A nanobody on a helical face of a thioredoxin family protein, one variant at a time

The target is a thioredoxin family protein from Corallincola, and the binder is a nanobody. The surface that the nanobody covers is mostly helical. Target residues Phe81 and Leu85 give it a greasy centre, and charged and polar side chains surround them: Asp84, Ser88 and Arg89 nearby, and Lys146 on a separate helical stretch. Val35, in a loop, adds a small nonpolar patch at the edge. Every structure and every binding outcome described here was computed, not measured.

Target sequence: MNSLSRYFRLPSKKLRYILCFLFGLISSSTSASTVFWYEDARGFEAALSQAQRKDKPLVVYFKTDWCKYCKKFESEYLTEFEIDLVLSRQYRVKLNPEHGAEEQKIADHFAITGYPYFIVIHPDREQATKISPLRKGKDWSVDKFKQALLAAFEGN

Starting nanobody sequence: QVQLVESGGGLVQAGGSLRLSCAASGITVSEVAMGWYRQAPGKERELVAGIHYDDDRTYYADSVKGRFTISRDNAKNTVYLQMNSLKPEDTAVYYCAALDEVRGTASYWGQGTQVTVSS

Here is the predicted structure of the unmutated complex.
Amino acid sequence: MNSLSRYFRLPSKKLRYILCFLFGLISSSTSASTVFWYEDARGFEAALSQAQRKDKPLVVYFKTDWCKYCKKFESEYLTEFEIDLVLSRQYRVKLNPEHGAEEQKIADHFAITGYPYFIVIHPDREQATKISPLRKGKDWSVDKFKQALLAAFEGN
Amino acid sequence: QVQLVESGGGLVQAGGSLRLSCAASGITVSEVAMGWYRQAPGKERELVAGIHYDDDRTYYADSVKGRFTISRDNAKNTVYLQMNSLKPEDTAVYYCAALDEVRGTASYWGQGTQVTVSS
């Protein structure tokens, strides 16, 4: 996959880092507000493996490309600075069950009932906590969503 | 002991610019997430801009996107907020904060600097 550091020796990395550093300074002024997410079934397997090895939670987000409430959830919650900050310390994966049979099998395992579907799992305890900040009456505040995340990361 | 000291606030006419500075000691600004918050009279403190420590991702409130720019100078251990095209609704006390990434909340605050935008 696209990792330039994999193809260069350590001394060459220092030189390339200097050149990339200059471009990186320019890029950092215009950076996007999204964290990295593992994707799809392969991403789920990789993220789960890391969460198990580190004894840490795994965030699983089920979505589709057509889902209006997924776009609302992403723009109003997932991209908020304080949410991005607490998520960046956790393993996290996005799954679209329409992408393939393996993605659908994972969704079936979790008995997904709609989208967005956002859960925090603890692989060592086989525990899953669903978090749904979009509500029929009044949506949660970003802070309330953050507190629900933090509670779910603690696991009890 | 962590100390955050803001400077650069003042009175400016609408359409003008100001640059806020936050000089940090007791922490390294490249190792923690840093944010600028503001509080107008009678309102809750709100995040205006943030900068992540590990890849320099930046965040802006919708009300300031395209007008404000957060940055940091690691050699000076200082975080900046460049504020352009200022509006009267930008009038507030502006606070620098260092965030605890485990809890996603500000752990240290500066004393604040007043920004007043007159029409």

In the starting model, three binder residues rested against the target's Phe81: Leu47 from the framework, Tyr59 from CDR2 and Leu99 from CDR3. Leu99 also touched the target's Leu85, as did Ala33 of CDR1. Around this core, binder Arg57 formed a salt bridge with target Asp84, binder Glu101 formed one with target Arg89, and binder His52 hydrogen-bonded to target Ser88. The backbone of binder Gly104 hydrogen-bonded to target Lys146. This design was the first parent.

The first variant combined two CDR3 substitutions, glutamate 101 to phenylalanine and arginine 103 to proline. It was predicted to bind worse than the parent, which was kept. Glu101 had paired with the target's Arg89 and lain against Leu85, while Arg103 had only light contact with Val86, Lys146 and Leu150. The new side chains could not be placed with confidence. Phenylalanine cannot replace a negative charge beside an arginine, which may be part of the reason, but the two changes were not separated.

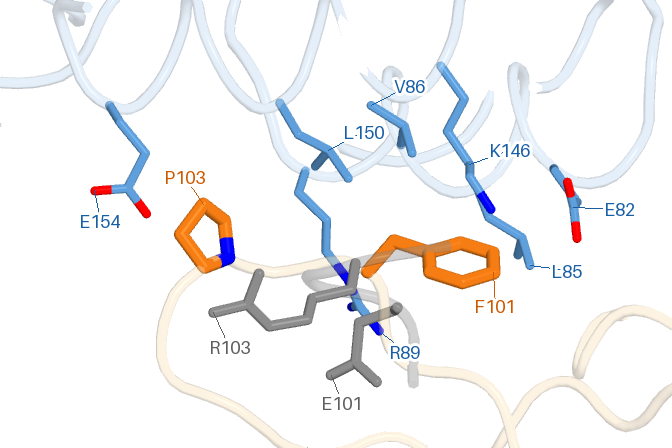
Glutamate 101 to phenylalanine and arginine 103 to proline, with the old side chains in gray, the new ones in orange and target residues including Leu85, Arg89 and Lys146 in blue. Only one of the repeated predictions is pictured each time, with dashes for its possible hydrogen bonds; some don't hold up in repeat predictions, and the text doesn't count them.

The next variant carried glycine 50 to leucine in CDR2 and glycine 104 to isoleucine in CDR3. It was computed to be far less favorable, and the parent stayed. Gly50 had sat close to the target's Phe81, and Gly104 had offered its backbone to Lys146. Neither replacement gave a reliable placement. Both add bulk where there had been no side chain, so crowding is a plausible inference, though the pair does not show which position mattered more.

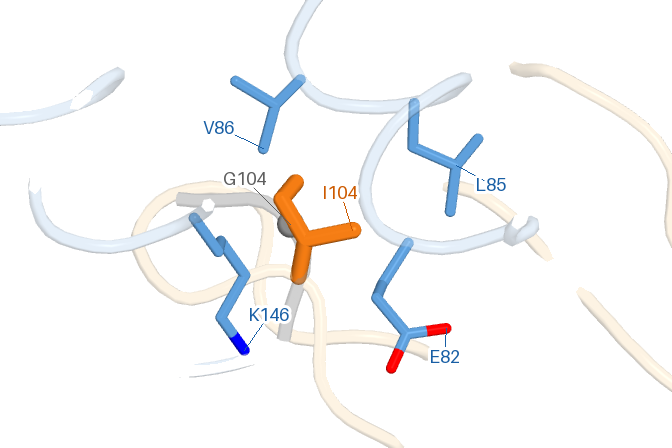
Glycine 104 to isoleucine, shown with target residues Glu82, Leu85, Val86 and Lys146.

A single substitution followed in CDR2, tyrosine 59 to lysine. This variant was expected to be a much weaker binder, so the parent was retained. Tyr59 had laid its aromatic ring against the target's Phe81, and the model gave no trustworthy position for the lysine. The likely reason is that a flexible, charged chain is a poor substitute for an aromatic ring against a phenylalanine.

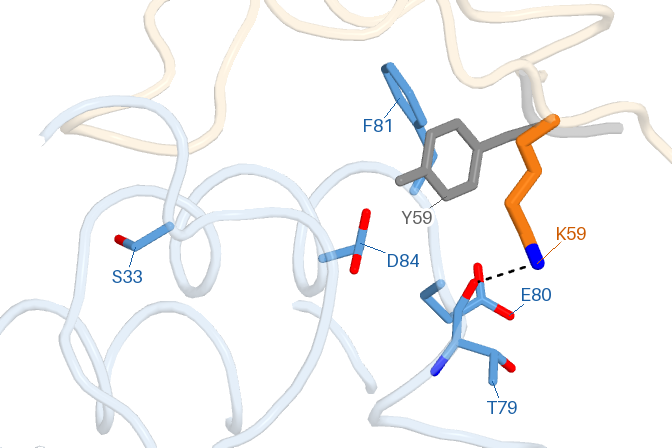
Tyrosine 59 to lysine, shown with target residues including Glu80, Phe81 and Asp84.

Position 59 changed again in a variant that paired glycine 50 to isoleucine with tyrosine 59 to phenylalanine. It scored far below the parent, which remained in place. Both original residues had been near the target's Phe81, and neither new one was positioned with confidence. Phenylalanine keeps the ring but drops the hydroxyl, while isoleucine adds a branched side chain beside it. Either change could have contributed, and this variant cannot tell them apart.

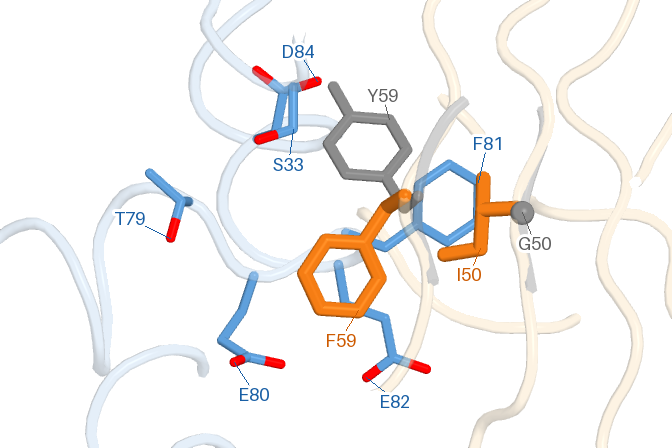
Glycine 50 to isoleucine and tyrosine 59 to phenylalanine, laid onto the earlier design's pose, with target residues including Phe81 and Asp84.

Two more CDR2 substitutions came together: tyrosine 53 to arginine and aspartate 55 to glycine. The variant was predicted to bind better and became the new parent. The contacts do not explain this. Tyr53 had only grazed the target's Leu85, whereas Arg53 lay near Arg89, a like charge that would normally be unwelcome. Residue 55 had no steady contact before or after. The hydrogen bond from His52 to Ser88 and the contact of Glu101 with Arg89 were both lost.

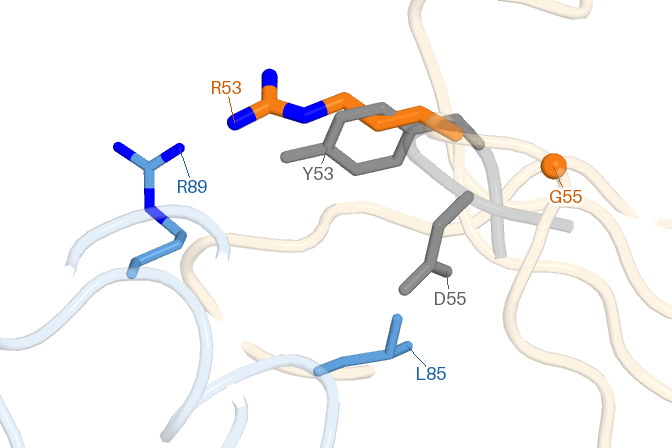
Tyrosine 53 to arginine and aspartate 55 to glycine, shown with target residues Leu85 and Arg89.

On this new parent, tyrosine 59 to phenylalanine was joined by glycine 104 to arginine. The pair was predicted to destabilize the complex strongly, and the parent was kept. Tyr59 now rested on both Glu80 and Phe81 of the target, and Gly104 still made its backbone hydrogen bond to Lys146. Confidence in both positions was lost. An arginine close to Lys146 brings like charges together, which may have hurt, but the share of each substitution is unknown.

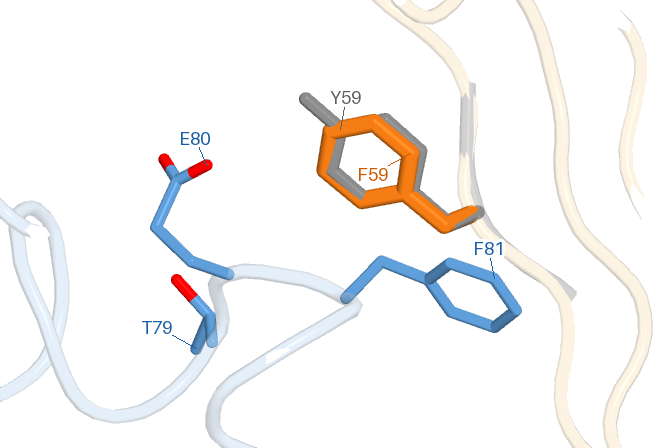
Tyrosine 59 to phenylalanine, laid onto the earlier design's pose, with target residues Thr79, Glu80 and Phe81.

Glycine 50 to isoleucine returned, this time beside isoleucine 51 to alanine. The variant was computed to be far less favorable than the parent, which stayed. Both residues had made slight contact with the target's Phe81, and neither replacement settled into a dependable position. The swap moves bulk from position 51 to position 50, and the glycine site may have little room for it.

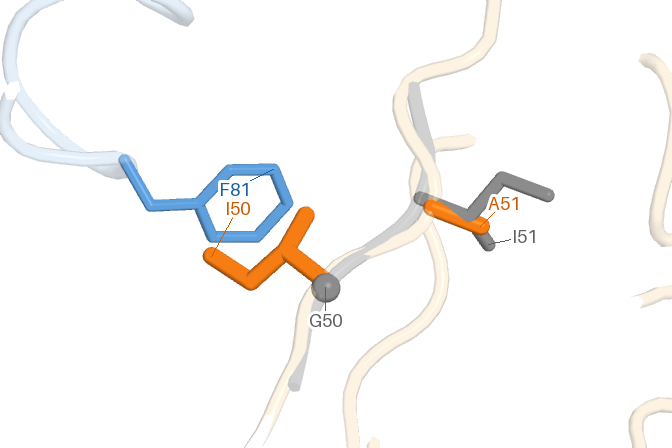
Glycine 50 to isoleucine and isoleucine 51 to alanine, laid onto the earlier design's pose, with target residue Phe81.

Another variant joined alanine 33 to threonine in CDR1 with leucine 99 to phenylalanine in CDR3. It was expected to be a weaker binder, and the parent was retained. The direct contacts looked sound: Thr33 reached both Phe81 and Leu85, and Phe99 touched the same two target residues as Leu99 had. What disappeared was the contact between binder Val102 and target Arg89. Threonine brings a polar group to a greasy spot, a possible cost that this pair alone cannot confirm.

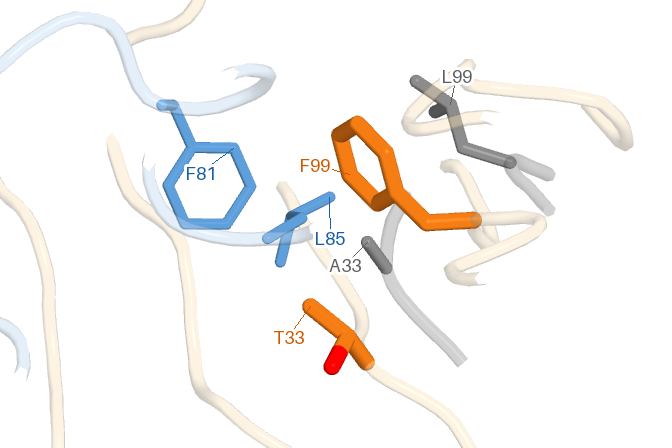
Alanine 33 to threonine and leucine 99 to phenylalanine, shown with target residues Phe81 and Leu85.

Isoleucine 51 to tryptophan and glutamate 101 to valine were then tried together. The variant scored below the parent, which was kept. Trp51 made no more of the target's Phe81 than Ile51 had. At position 101, Glu101 had lain against Leu85, while Val101 moved to Arg89. Valine offers that arginine no negative charge, a reasonable but unproven explanation.

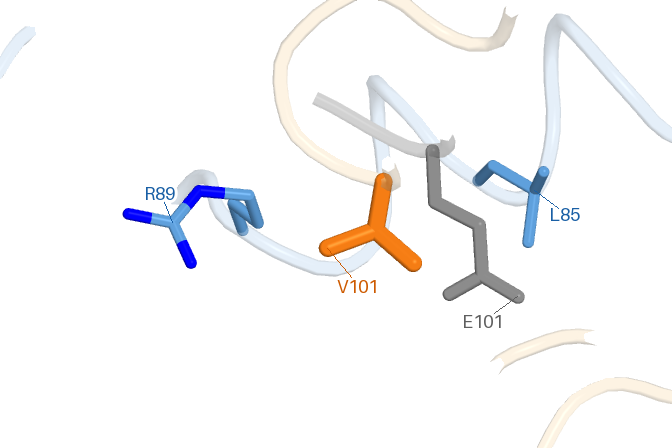
Glutamate 101 to valine, shown with target residues Leu85 and Arg89.

Leucine 99 to phenylalanine was next made alone. The variant was predicted to bind better and became the new parent. Phe99 kept the contacts with Phe81 and Leu85 and added one with Glu82, while binder Ala33 now touched Phe81 as well. A larger aromatic side chain probably covers this greasy patch more fully. Since the same change beside threonine 33 had scored below the same parent, the threonine appears to be what spoiled that pair.

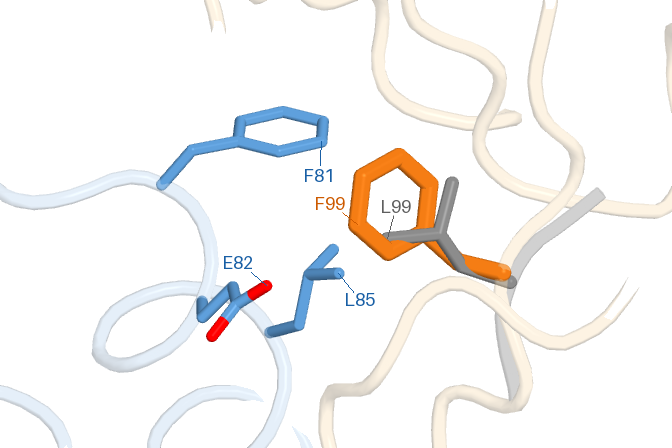
Leucine 99 to phenylalanine, shown with target residues Phe81, Glu82 and Leu85.

Glutamate 101 to valine was also tested by itself. It was predicted to bind worse, and the parent stayed. The glutamate's contact with the target's Leu85 gave way to a slight touch on Arg89. With no second substitution to share the blame, the loss belongs to this position, and the missing negative charge near an arginine is the simplest inference.

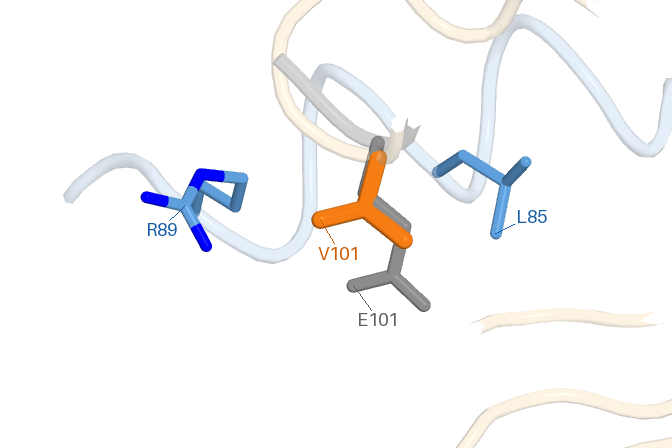
Glutamate 101 to valine in the later parent, shown with target residues Leu85 and Arg89.

Two CDR3 substitutions followed, valine 102 to arginine and threonine 105 to serine. The variant was computed to be about as favorable as the parent, so the parent was kept. Val102 had brushed Val86, Arg89 and Leu150, whereas Arg102 lay against Arg89 alone. Ser105 kept the light contacts of Thr105 with Glu82 and Lys146. More contact with Arg89 may have been offset by the meeting of two positive charges.

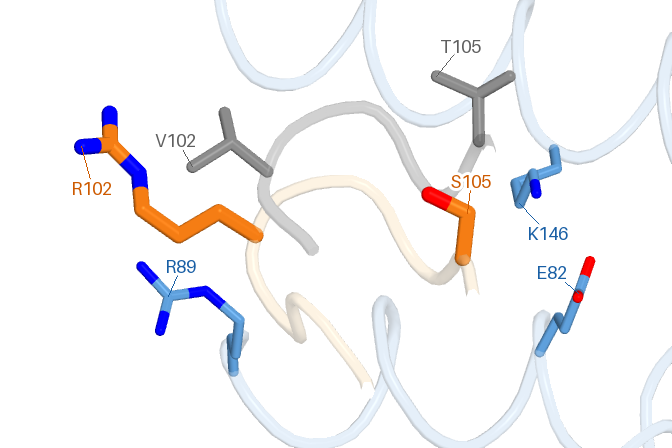
Valine 102 to arginine and threonine 105 to serine, shown with target residues Glu82, Arg89 and Lys146.

Alanine 33 to glycine was combined with aspartate 56 to asparagine. This variant, too, was predicted to bind about as well as the parent, which was not replaced. Gly33 touched Phe81 and Leu85 more lightly than Ala33 had, as expected with no side chain. Asn56 lost a faint contact with the target's Thr34, and a hydrogen bond from binder Tyr37 to target Glu82 also vanished. Why these losses cost so little is not clear from the contacts.

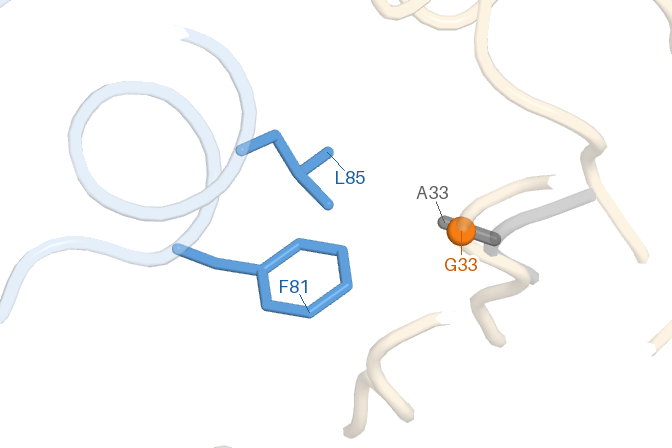
Alanine 33 to glycine, shown with target residues Phe81 and Leu85.

Histidine 52 to asparagine in CDR2 was paired with threonine 105 to serine in CDR3. The variant was predicted to stabilize the complex relative to the parent and took its place. His52 had lightly touched Phe81, Asp84, Leu85 and Ser88, while Asn52 kept only Phe81. Residue 105 again held its contacts with Glu82 and Lys146. Fewer contacts do not account for a gain, and the two substitutions were not separated.

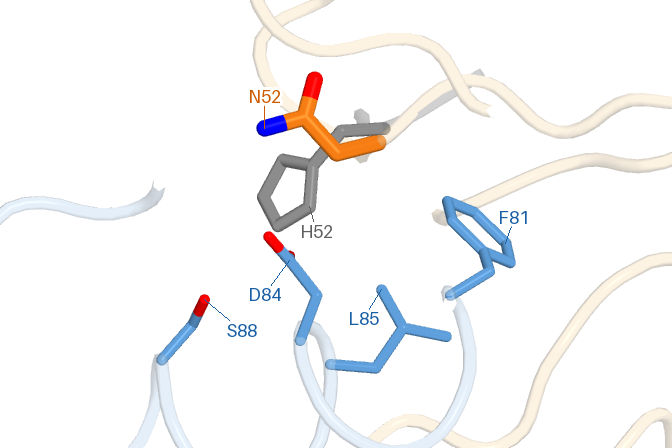
Histidine 52 to asparagine, shown with target residues Phe81, Asp84, Leu85 and Ser88.

The last variant changed glycine 104 to leucine and serine 105 to histidine. It was expected to be a far weaker binder, and the parent was retained. Gly104 had made its backbone hydrogen bond to Lys146, with Ser105 close to Glu82 and Lys146. Neither new residue was placed dependably. Both are much bulkier than what they replaced, so crowding is again the likeliest inference.

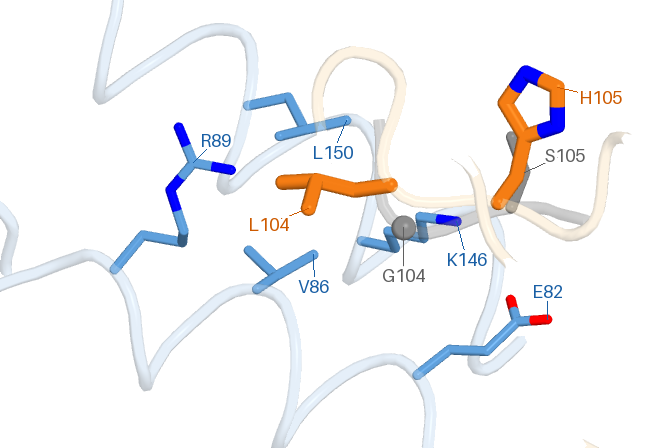
Glycine 104 to leucine and serine 105 to histidine, shown with target residues including Glu82, Lys146 and Leu150.

The overall best design is therefore the parent that entered that last comparison. It carries asparagine 52, arginine 53, glycine 55, phenylalanine 99 and serine 105, and it is predicted to bind far better than the starting nanobody.

Final nanobody sequence: QVQLVESGGGLVQAGGSLRLSCAASGITVSEVAMGWYRQAPGKERELVAGINRDGDRTYYADSVKGRFTISRDNAKNTVYLQMNSLKPEDTAVYYCAAFDEVRGSASYWGQGTQVTVSS

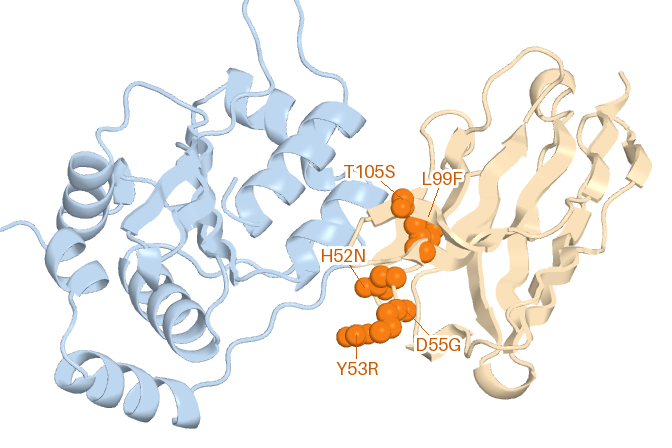
The whole final complex, with the target in pale blue, the binder in pale orange and the side chains that differ from the start as orange spheres.

What the predictions favor is a greasy, partly aromatic core set over the target's Phe81 and Leu85. Position 99 is the clearest case, since phenylalanine was predicted to be better than leucine when changed alone. Tyrosine suits position 59: lysine alone was predicted to be much worse, and phenylalanine fared badly too, though only alongside other changes. Leu47 also rests on Phe81 but was never varied. Position 33 favors something small and nonpolar. Alanine served well, glycine came out level in a pair, and threonine appeared harmful.

Around the core, charge should complement the target. Arg57, never varied, pairs with the target's Asp84, and glutamate is preferred to valine at position 101, near Arg89. Arginine 53 is a caution against applying this rule too strictly, because it came with a predicted gain despite lying near Arg89.

Glycine looks important at positions 50 and 104. Every larger residue tried at either place came with a large predicted loss, though always with a second substitution. At position 104, the backbone hydrogen bond to Lys146 is the contact to protect. The gains that came with asparagine 52 and serine 105, and with arginine 53 and glycine 55, are best treated as pairs until each change is tested alone. The main things to avoid are bulk at the two glycines, a charged chain in place of Tyr59 and the loss of the negative charge at position 101.